The target is a dinitrogenase iron-molybdenum cofactor protein from Bacillota, or possibly one domain of it: MKIAVTYDQEQIFPHFGKSEAFKLYDIADGVILAASVVGTDGQGHGALAGFLRSHAVDAVICGGIGEGAQQALQDAGITCYNGNSGSCDTAVQKLLDGQLAANDRQALCRHHEHTDGHGCRHD

The starting binder is a 116-residue nanobody: QLQLVESGGGLVQAGGSLRLSCTASGSTALMGWFRQGPGKEREFVAVIIVSSGKTYYVDSVKGRFTISRDNAKNTLYLQMNSLKSEDTAVYYCAANLSTRSVKYYWGKGTRVTVSS

The two are predicted to dock like this:
């Protein structure tokens, strides 16, 4: 399994569509086998899902992400863990511990909240 | 502090074999071999999980290289068979104290040169 994190100097870069680098983690059986940083070669926004797919990425951890990019990741079969900040390595450890929410019911509500507040669920 | 000491590198003809060894000074959770070829970045070759004995290889070495470990001696091995010129690199022993960490301890490396 390969996980990508939007990368800037060991920290999560906050804006998926503006990411210029990703830290890629090779993982098997809950073990981090290797990690490396790859540049996007100036690719951005709508091309990033294809870039990640070309690197055989199964999931991405990021901060903010637009609806179009999230749909492109979904179409590419890449799971999106959005709304993260801090250390890249720590975020991967949290994902391995089951502590990150994927793009599911909670992520859909978070999308709506991101665009116009918390009104989709009220509560 | 964990220390890793490699040995077994050398010059060998294509099609030949070498066996690398690495002795660790303390307990480890994961051990492996990485290599860096001329003008290339360091790349993953093989790892073994200490607790389970499970192994992982980069595709380019599958069927030719075998990673193994002697638990009593805390020594890691890499048996390299059917060597090719593209296997020429400095081979680094690597270890991690946790399977959840990306921070490896590294040996100084041992050079492997495969001549045609």
């Amino acid at each position: 399994m390969k996980i990508a994190v939007t990368y800037d100097q060991e920290q999560i870069f906050p804006h998926f569509g503006k990411s210029e680098a990703f830290k890629l983690y090779d993982i098997a059986d809950g073990v981090i086998l290797a990690a490396s940083v790859v540049g996007t070669d100036g690719q951005g926004h709508g091309a990033l899902a294809g870039f990640l797919r070309s690197h055989a990425v199964d999931a991405v951890i990021c901060g903010g992400i637009g609806e179009g990019a999230q749909q492109a990741l979904q179409d590419a079969g890449i799971t999106c863990y959005n709304g993260n900040s801090g250390s890249c390595d720590t975020a991967v450890q949290k994902l391995l511990d089951g502590q990150l929410a994927a793009n599911d019911r909670q992520a859909l509500c978070r999308h709506h909240e991101h665009t116009d507040g918390h009104g989709c669920r009220h509560d | 502090q964990l220390q890793l000491v490699e040995s077994g590198g050398g010059l060998v003809q294509a099609g030949g074999s070498l066996r690398l060894s690495c002795t660790a000074s303390g307990s480890t959770a994961l051990m492996g071999w990485f290599r860096q070829g001329p003008g290339k970045e360091r790349e993953f070759v093989a790892v073994i999980i200490v607790s389970s004995g499970k192994t992982y290889y980069v595709d380019s070495v599958k069927g030719r290289f075998t990673i193994s470990r002697d638990n009593a001696k805390n020594t890691l091995y890499l048996q390299m068979n059917s060597l090719k010129s593209e296997d020429t690199a400095v081979y680094y022993c690597a270890a991690n104290l946790s399977t959840r960490s990306v921070k490896y301890y590294w040996g100084k490396g041992t050079r492997v040169t495969v001549s045609s």

The site on the target combines strand residues, including the hydrophobic Val31, Ile32 and Leu33, a loop carrying Asp29, and a helical surface with Asp89, Gln93, Leu96 and Asp97. Numbering is sequential along each chain and follows no antibody scheme.

All structures, and all verdicts on binding, come from computation rather than experiment. Each round mutates the template, meaning the best nanobody so far.

## Round 1: Ile49

The nanobody's Ile49 rests against target Val31. What does trimming it with Ile49→Val do?

Computed binding goes up, and Val49 enters the template. It only grazes Val31, but nanobody Leu30 now packs there, so the smaller side chain may let its surroundings settle closer.

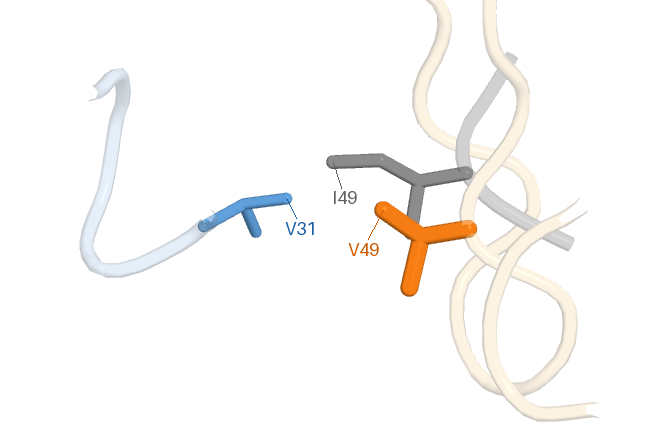
Ile49→Val beside target Val31, with the old side chain in gray, the new one in orange and target residues in blue. These views use one predicted model apiece and draw its polar contacts as dashes; the text goes by what most predictions agree on, which may be fewer bonds.

## Round 2: Leu30 and Tyr104

Leu30 touches target Val31, while Tyr104 hydrogen-bonds to the backbone of target Leu33. How do Leu30→Tyr and Tyr104→Phe fare together?

They bring a large predicted loss, and the template stands. The variant cannot be placed reliably. Crowding at position 30 and removal of Tyr104's bonding hydroxyl are both plausible causes.

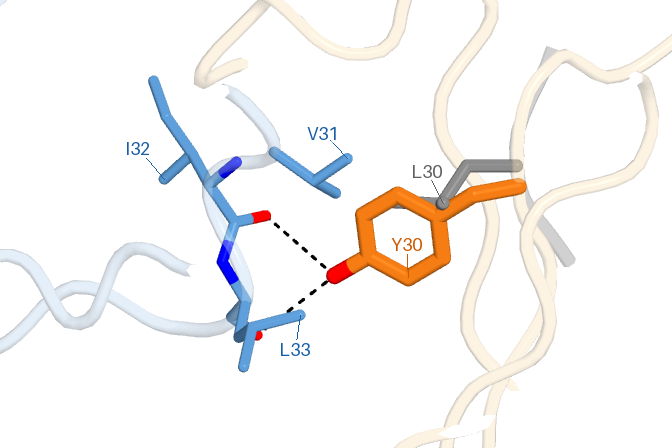
Leu30→Tyr near target Val31, Ile32 and Leu33.

## Round 3: Arg100

Arg100 forms a salt bridge with target Asp97, leans on Leu96, and hydrogen-bonds to Gln93 and the Gly30 backbone. What follows from Arg100→Thr?

Computed binding goes down, so arginine stays. Threonine keeps the Leu96 contact and the bond from its own backbone to Gln93, but loses Asp97 and Gly30, probably because it is short and uncharged. Nanobody Tyr56 also stops packing against target Asp29.

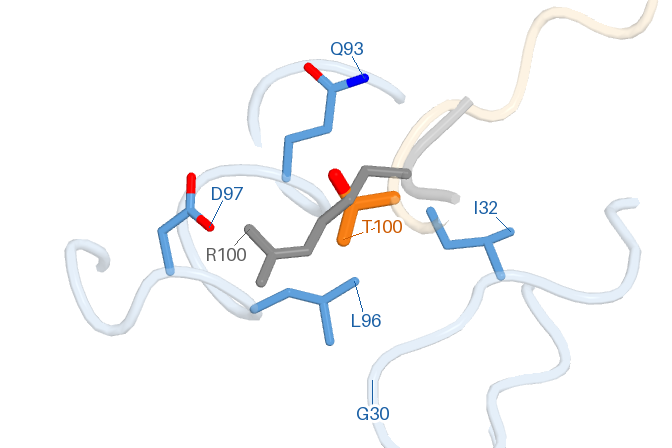
Arg100→Thr among target Gly30, Gln93, Leu96 and Asp97.

## Round 4: Tyr56

Tyr56 lies across target Ala28, Asp29 and Leu33 and hydrogen-bonds to Asp29. What happens with a smaller ring, Tyr56→His?

The result is a predicted loss, and tyrosine remains. Histidine preserves the Ala28 and Asp29 contacts but misses Leu33. That hydrophobic contact seems to outweigh a new bond from nanobody Tyr104 to the target's Ile32 backbone.

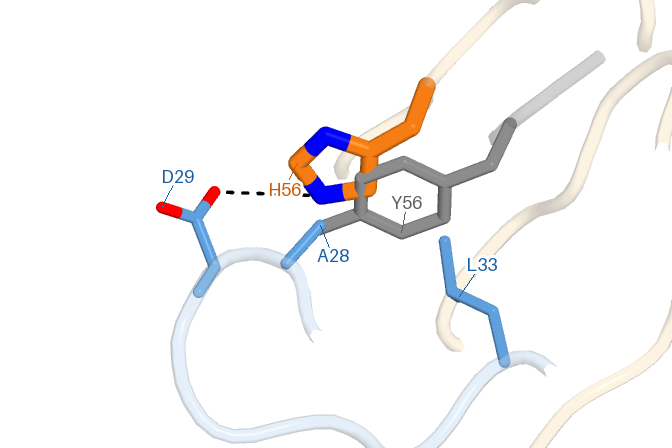
Tyr56→His against target Ala28, Asp29 and Leu33.

## Round 5: Val49 and Tyr56

Val49 grazes target Val31, and Tyr56 spans target Ala28, Asp29 and Leu33. Where do Val49→Ile and Tyr56→Lys lead?

Computed binding falls, and neither is kept. No dependable pose emerges to explain why, though the pair undoes the first round's mutation and removes a well-packed ring.

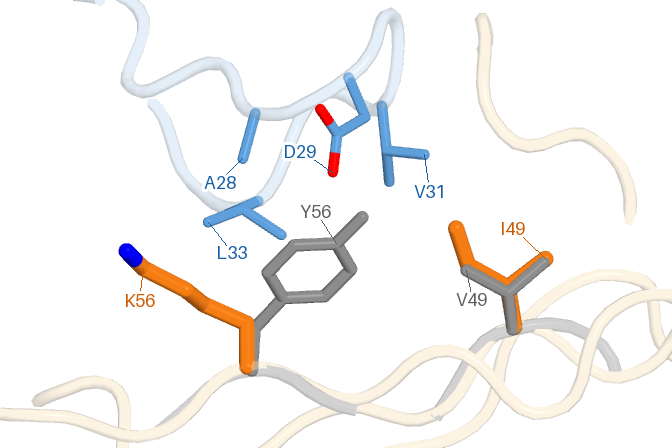
Tyr56→Lys and Val49→Ile, overlaid on the template's pose, with target Ala28, Asp29, Val31 and Leu33.

## Round 6: Val102

Val102 sits against target Tyr25 and Ala35. How does the interface respond to Val102→Pro?

The predicted gain is large, and Pro102 joins the template. Proline touches target Ala35 and Asp89, and nanobody Arg100 adds a hydrogen bond to the target's Gln93 backbone. Because proline's ring restricts its own backbone, it may hold this binding loop in a shape that suits the site.

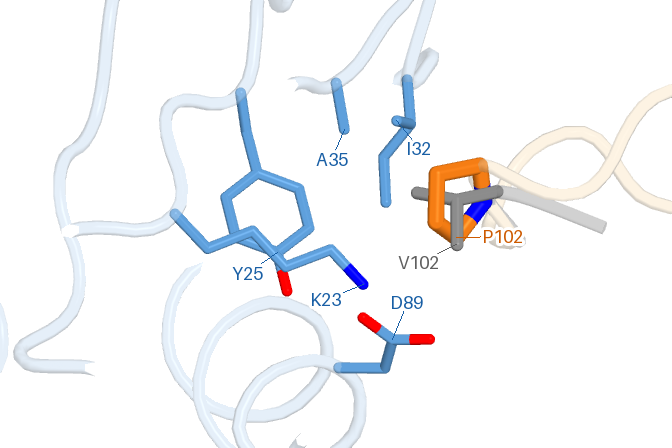
Val102→Pro amid target Tyr25, Ile32, Ala35 and Asp89.

## Round 7: Ser101 and Tyr104

Ser101 brushes target Ile32, while Tyr104 packs against target Leu33 and bonds to its backbone. What comes of Ser101→Arg with Tyr104→Asn?

Computed binding drops sharply, leaving the template unchanged. Arg101 hardly reaches target Gln93, and Asn104 makes no lasting contact. Nanobody Phe44 also leaves Leu33, and Arg100 loses its new bond. Uncovering Leu33 is a likely cause, but the two mutations cannot be separated here.

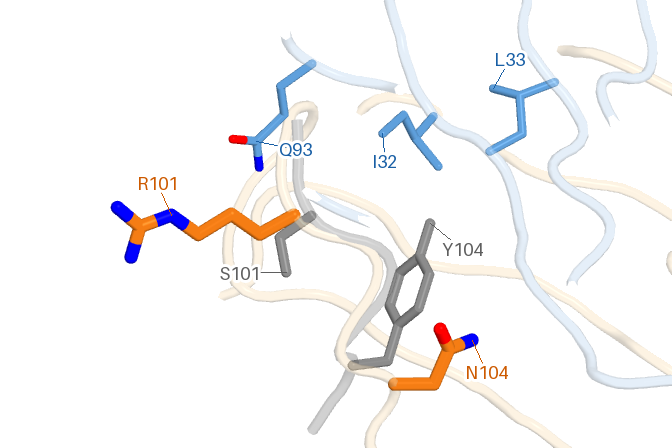
Tyr104→Asn and Ser101→Arg with target Ile32, Leu33 and Gln93.

## Round 8: Ser101

Ser101 has only its faint contact with target Ile32. What does the much bulkier Ser101→Trp do?

It gives a predicted loss and is set aside. Tryptophan reaches target Asp89 and Gln93, and nanobody Pro102 gains Ile32, but nanobody Leu30 comes off target Val31. The added bulk may shift the nanobody at the expense of its fit elsewhere.

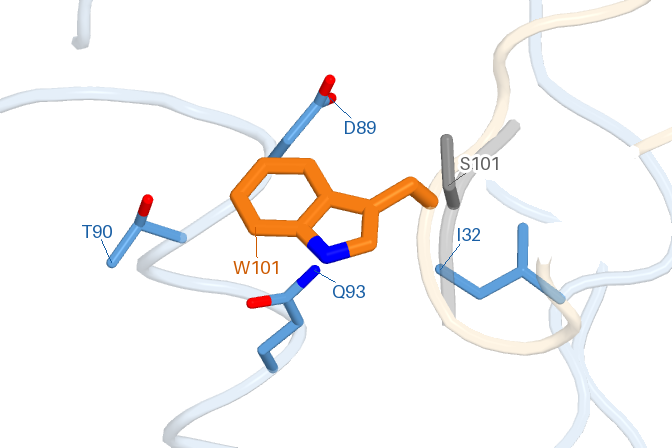
Ser101→Trp near target Ile32, Asp89, Thr90 and Gln93.

## Round 9: Val47 and Arg100

Val47 touches target Leu33, and Arg100 bonds to target Gln93 and Asp97. What if both become aromatic, through Val47→Trp and Arg100→Tyr?

A large predicted loss rules the pair out. Without a trustworthy pose the cause is uncertain, but tyrosine cannot form the salt bridge, and tryptophan may be too big beside Leu33.

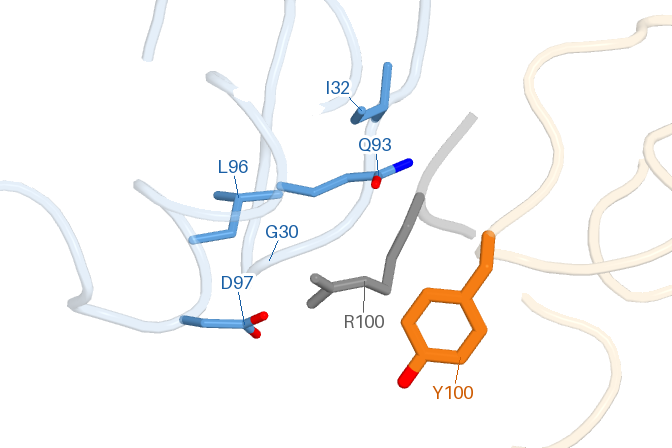
Arg100→Tyr, overlaid on the template's pose, with target Gly30, Gln93, Leu96 and Asp97.

## Round 10: Thr99 and Pro102

Thr99 rests on target Val31 and pairs backbone to backbone with Ile32, while Pro102 meets target Ala35 and Asp89. How do Thr99→Met and Pro102→Ile compare?

Computed binding is far lower, so both are dropped. Met99 keeps threonine's contacts, Ile102 touches target Tyr25, Ile32 and Asp89, and nanobody Arg100 trades the target's Gln93 backbone for Gly30 and Leu96. Losing proline's stiffness could explain this, though methionine may contribute.

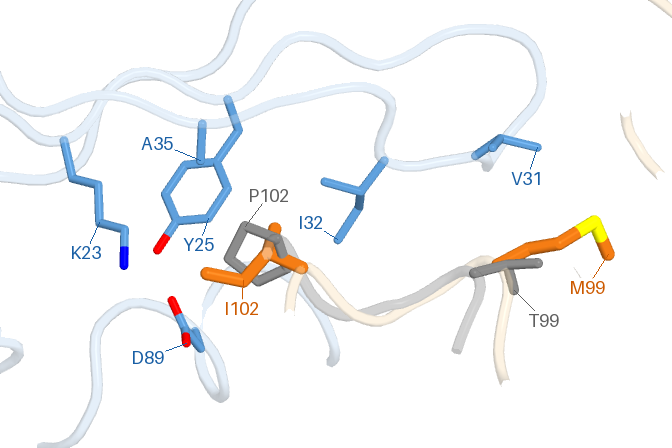
Pro102→Ile and Thr99→Met with target Tyr25, Val31, Ile32, Ala35 and Asp89.

## Round 11: Val47 and Lys103

Val47 contacts target Leu33, whereas Lys103 has no consistent partner. What is the effect of Val47→Ile plus Lys103→Asp?

It is a predicted gain, and both pass into the template. Ile47 still meets Leu33, nanobody Phe44 no longer does, and Asp103 sits near the similarly charged target Asp89. These contacts do not explain the gain, although isoleucine may fill the space by Leu33 better.

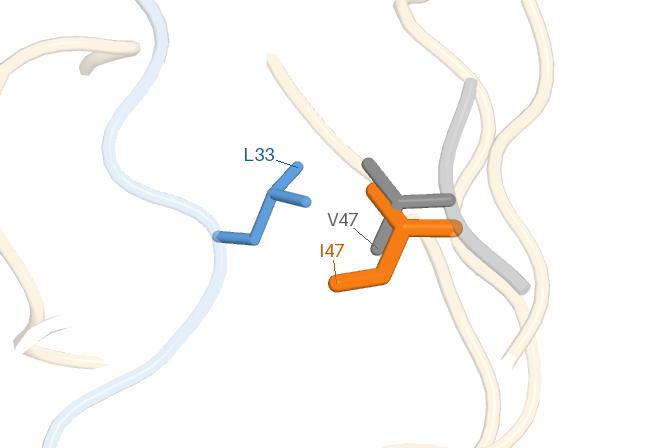
Val47→Ile next to target Leu33.

## Round 12: Ser101

Ser101 still just skims target Ile32. What does a long, flexible side chain do in Ser101→Met?

Computed binding is about the same, and serine stays. Methionine lies against target Asp89, but a nonpolar group probably earns little beside a charged one.

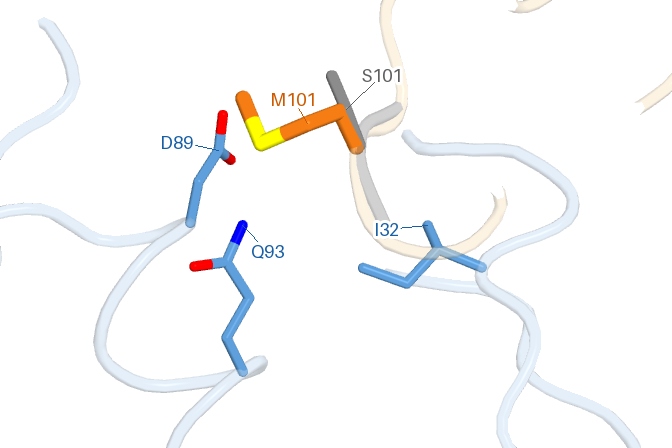
Ser101→Met near target Ile32, Asp89 and Gln93.

## Round 13: Lys54 and Pro102

Lys54 forms a salt bridge with target Asp29, and Pro102 now touches target Ile32, Ala35 and Asp89. What do Lys54→Arg and Pro102→Val bring?

The predicted loss is large, and the template holds. Arginine maintains the bridge, while valine returns to target Tyr25 and Ala35, giving up Ile32 and Asp89. Given round 6, removing proline is the likelier cause.

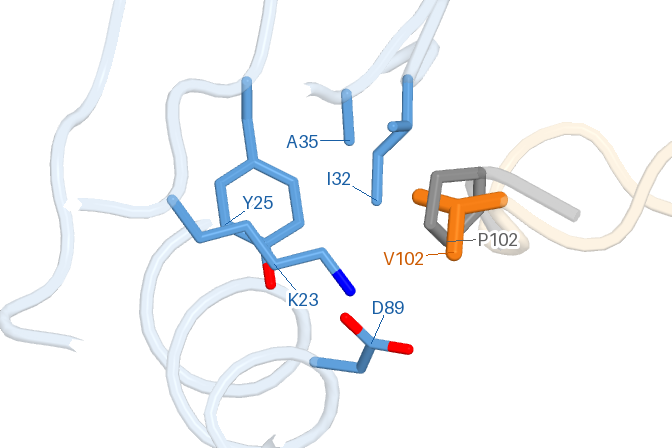
Pro102→Val amid target Tyr25, Ile32, Ala35 and Asp89.

## Round 14: Lys54 and Ser101

With Lys54 paired to target Asp29 and Ser101 brushing target Ile32, how does Lys54→Arg fare alongside Ser101→Phe?

Computed binding holds roughly level, and neither is adopted. The bridge persists, Phe101 meets target Asp89 and Gln93, and nanobody Arg100 loses its bond to the Gln93 backbone. Both mutations appear tolerated, unless their effects cancel.

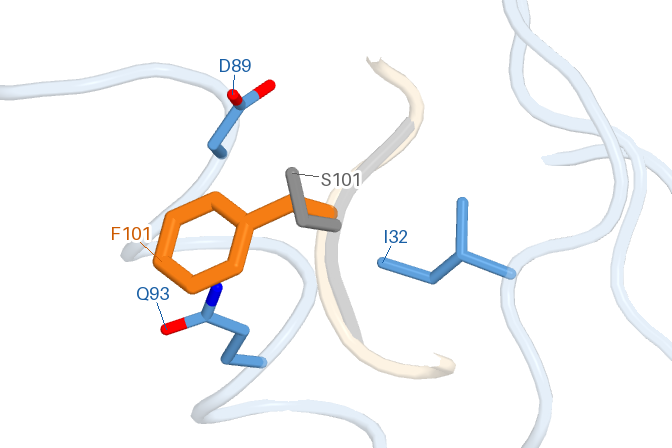
Ser101→Phe beside target Ile32, Asp89 and Gln93.

## Round 15: Tyr56 and Pro102

Tyr56 covers target Ala28, Asp29 and Leu33, and Pro102 covers target Ile32, Ala35 and Asp89. What happens when both shrink, with Tyr56→Asn and Pro102→Ala?

Computed binding falls steeply, and the pair is discarded. Asn56 retains only the hydrogen bond to Asp29, Ala102 scarcely reaches Ile32 and Ala35, and nanobody Lys54 loses its salt bridge. Thinner packing at both positions probably contributes.

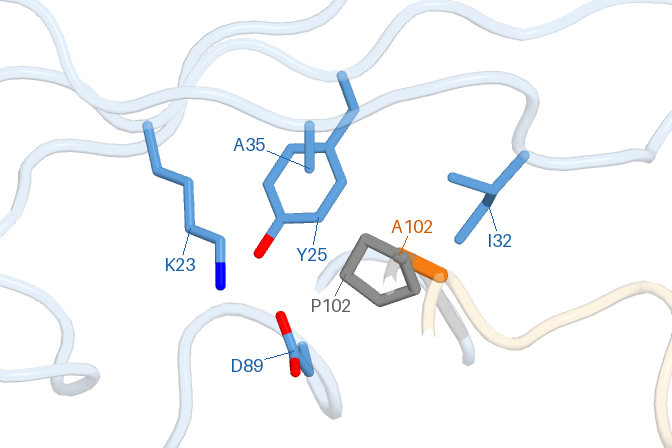
Pro102→Ala with target Tyr25, Ile32, Ala35 and Asp89.

## Round 16: Lys54

Lys54 offers a positive charge to target Asp29. What does the neutral ring of Lys54→Tyr do there?

It causes a large predicted loss, so lysine is retained. Tyrosine touches and hydrogen-bonds to Asp29, but nanobody Tyr56 loses its own bond to Asp29 and its contact with target Leu33. The mutation seems to cost both a charge pair and a neighbor's fit.

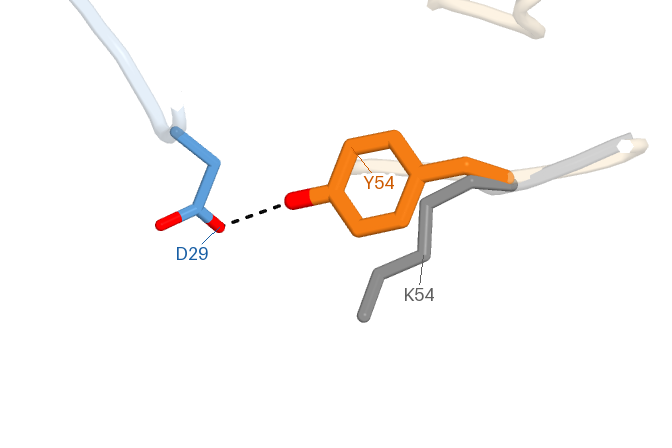
Lys54→Tyr at target Asp29, with the old nanobody overlaid on the new pose.

## What this target wants

The best design carries Val47→Ile, Ile49→Val, Val102→Pro and Lys103→Asp: QLQLVESGGGLVQAGGSLRLSCTASGSTALMGWFRQGPGKEREFVAIIVVSSGKTYYVDSVKGRFTISRDNAKNTLYLQMNSLKSEDTAVYYCAANLSTRSPDYYWGKGTRVTVSS

It shows a large predicted gain over the start, with an interface modelled at moderate confidence.

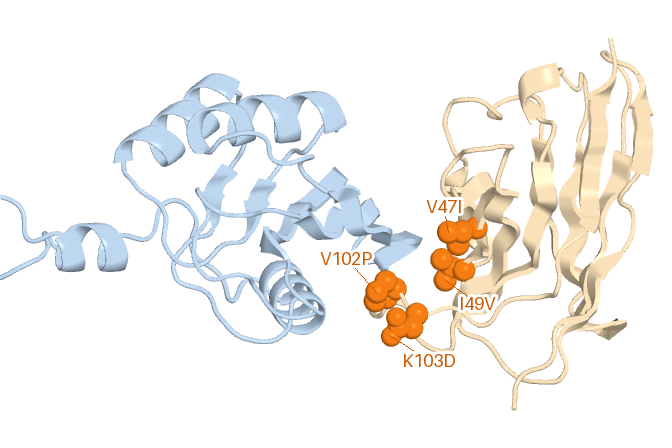
The final complex, with the target in pale blue, the nanobody in pale orange and side chains that differ from the start as orange spheres.

The predictions favor positive charges facing two target aspartates: nanobody Lys54, or perhaps arginine, at Asp29, and nanobody Arg100 at Asp97. They also favor covering the target's hydrophobic strand, with nanobody Ile47, Tyr56 and Tyr104 around Leu33, and nanobody Leu30, Thr99 and a small Val49 by Val31. Thr99 and Tyr104 add hydrogen bonds to that strand's backbone.

The clearest preference is for proline at nanobody position 102, since every variant that removes it shows a large predicted loss, though each carries a second mutation. The predictions also argue against neutralizing either salt bridge or replacing Tyr56 and, less directly, Tyr104. Larger side chains at position 101 can add contacts, but none of those tried brings a predicted gain, so serine is enough.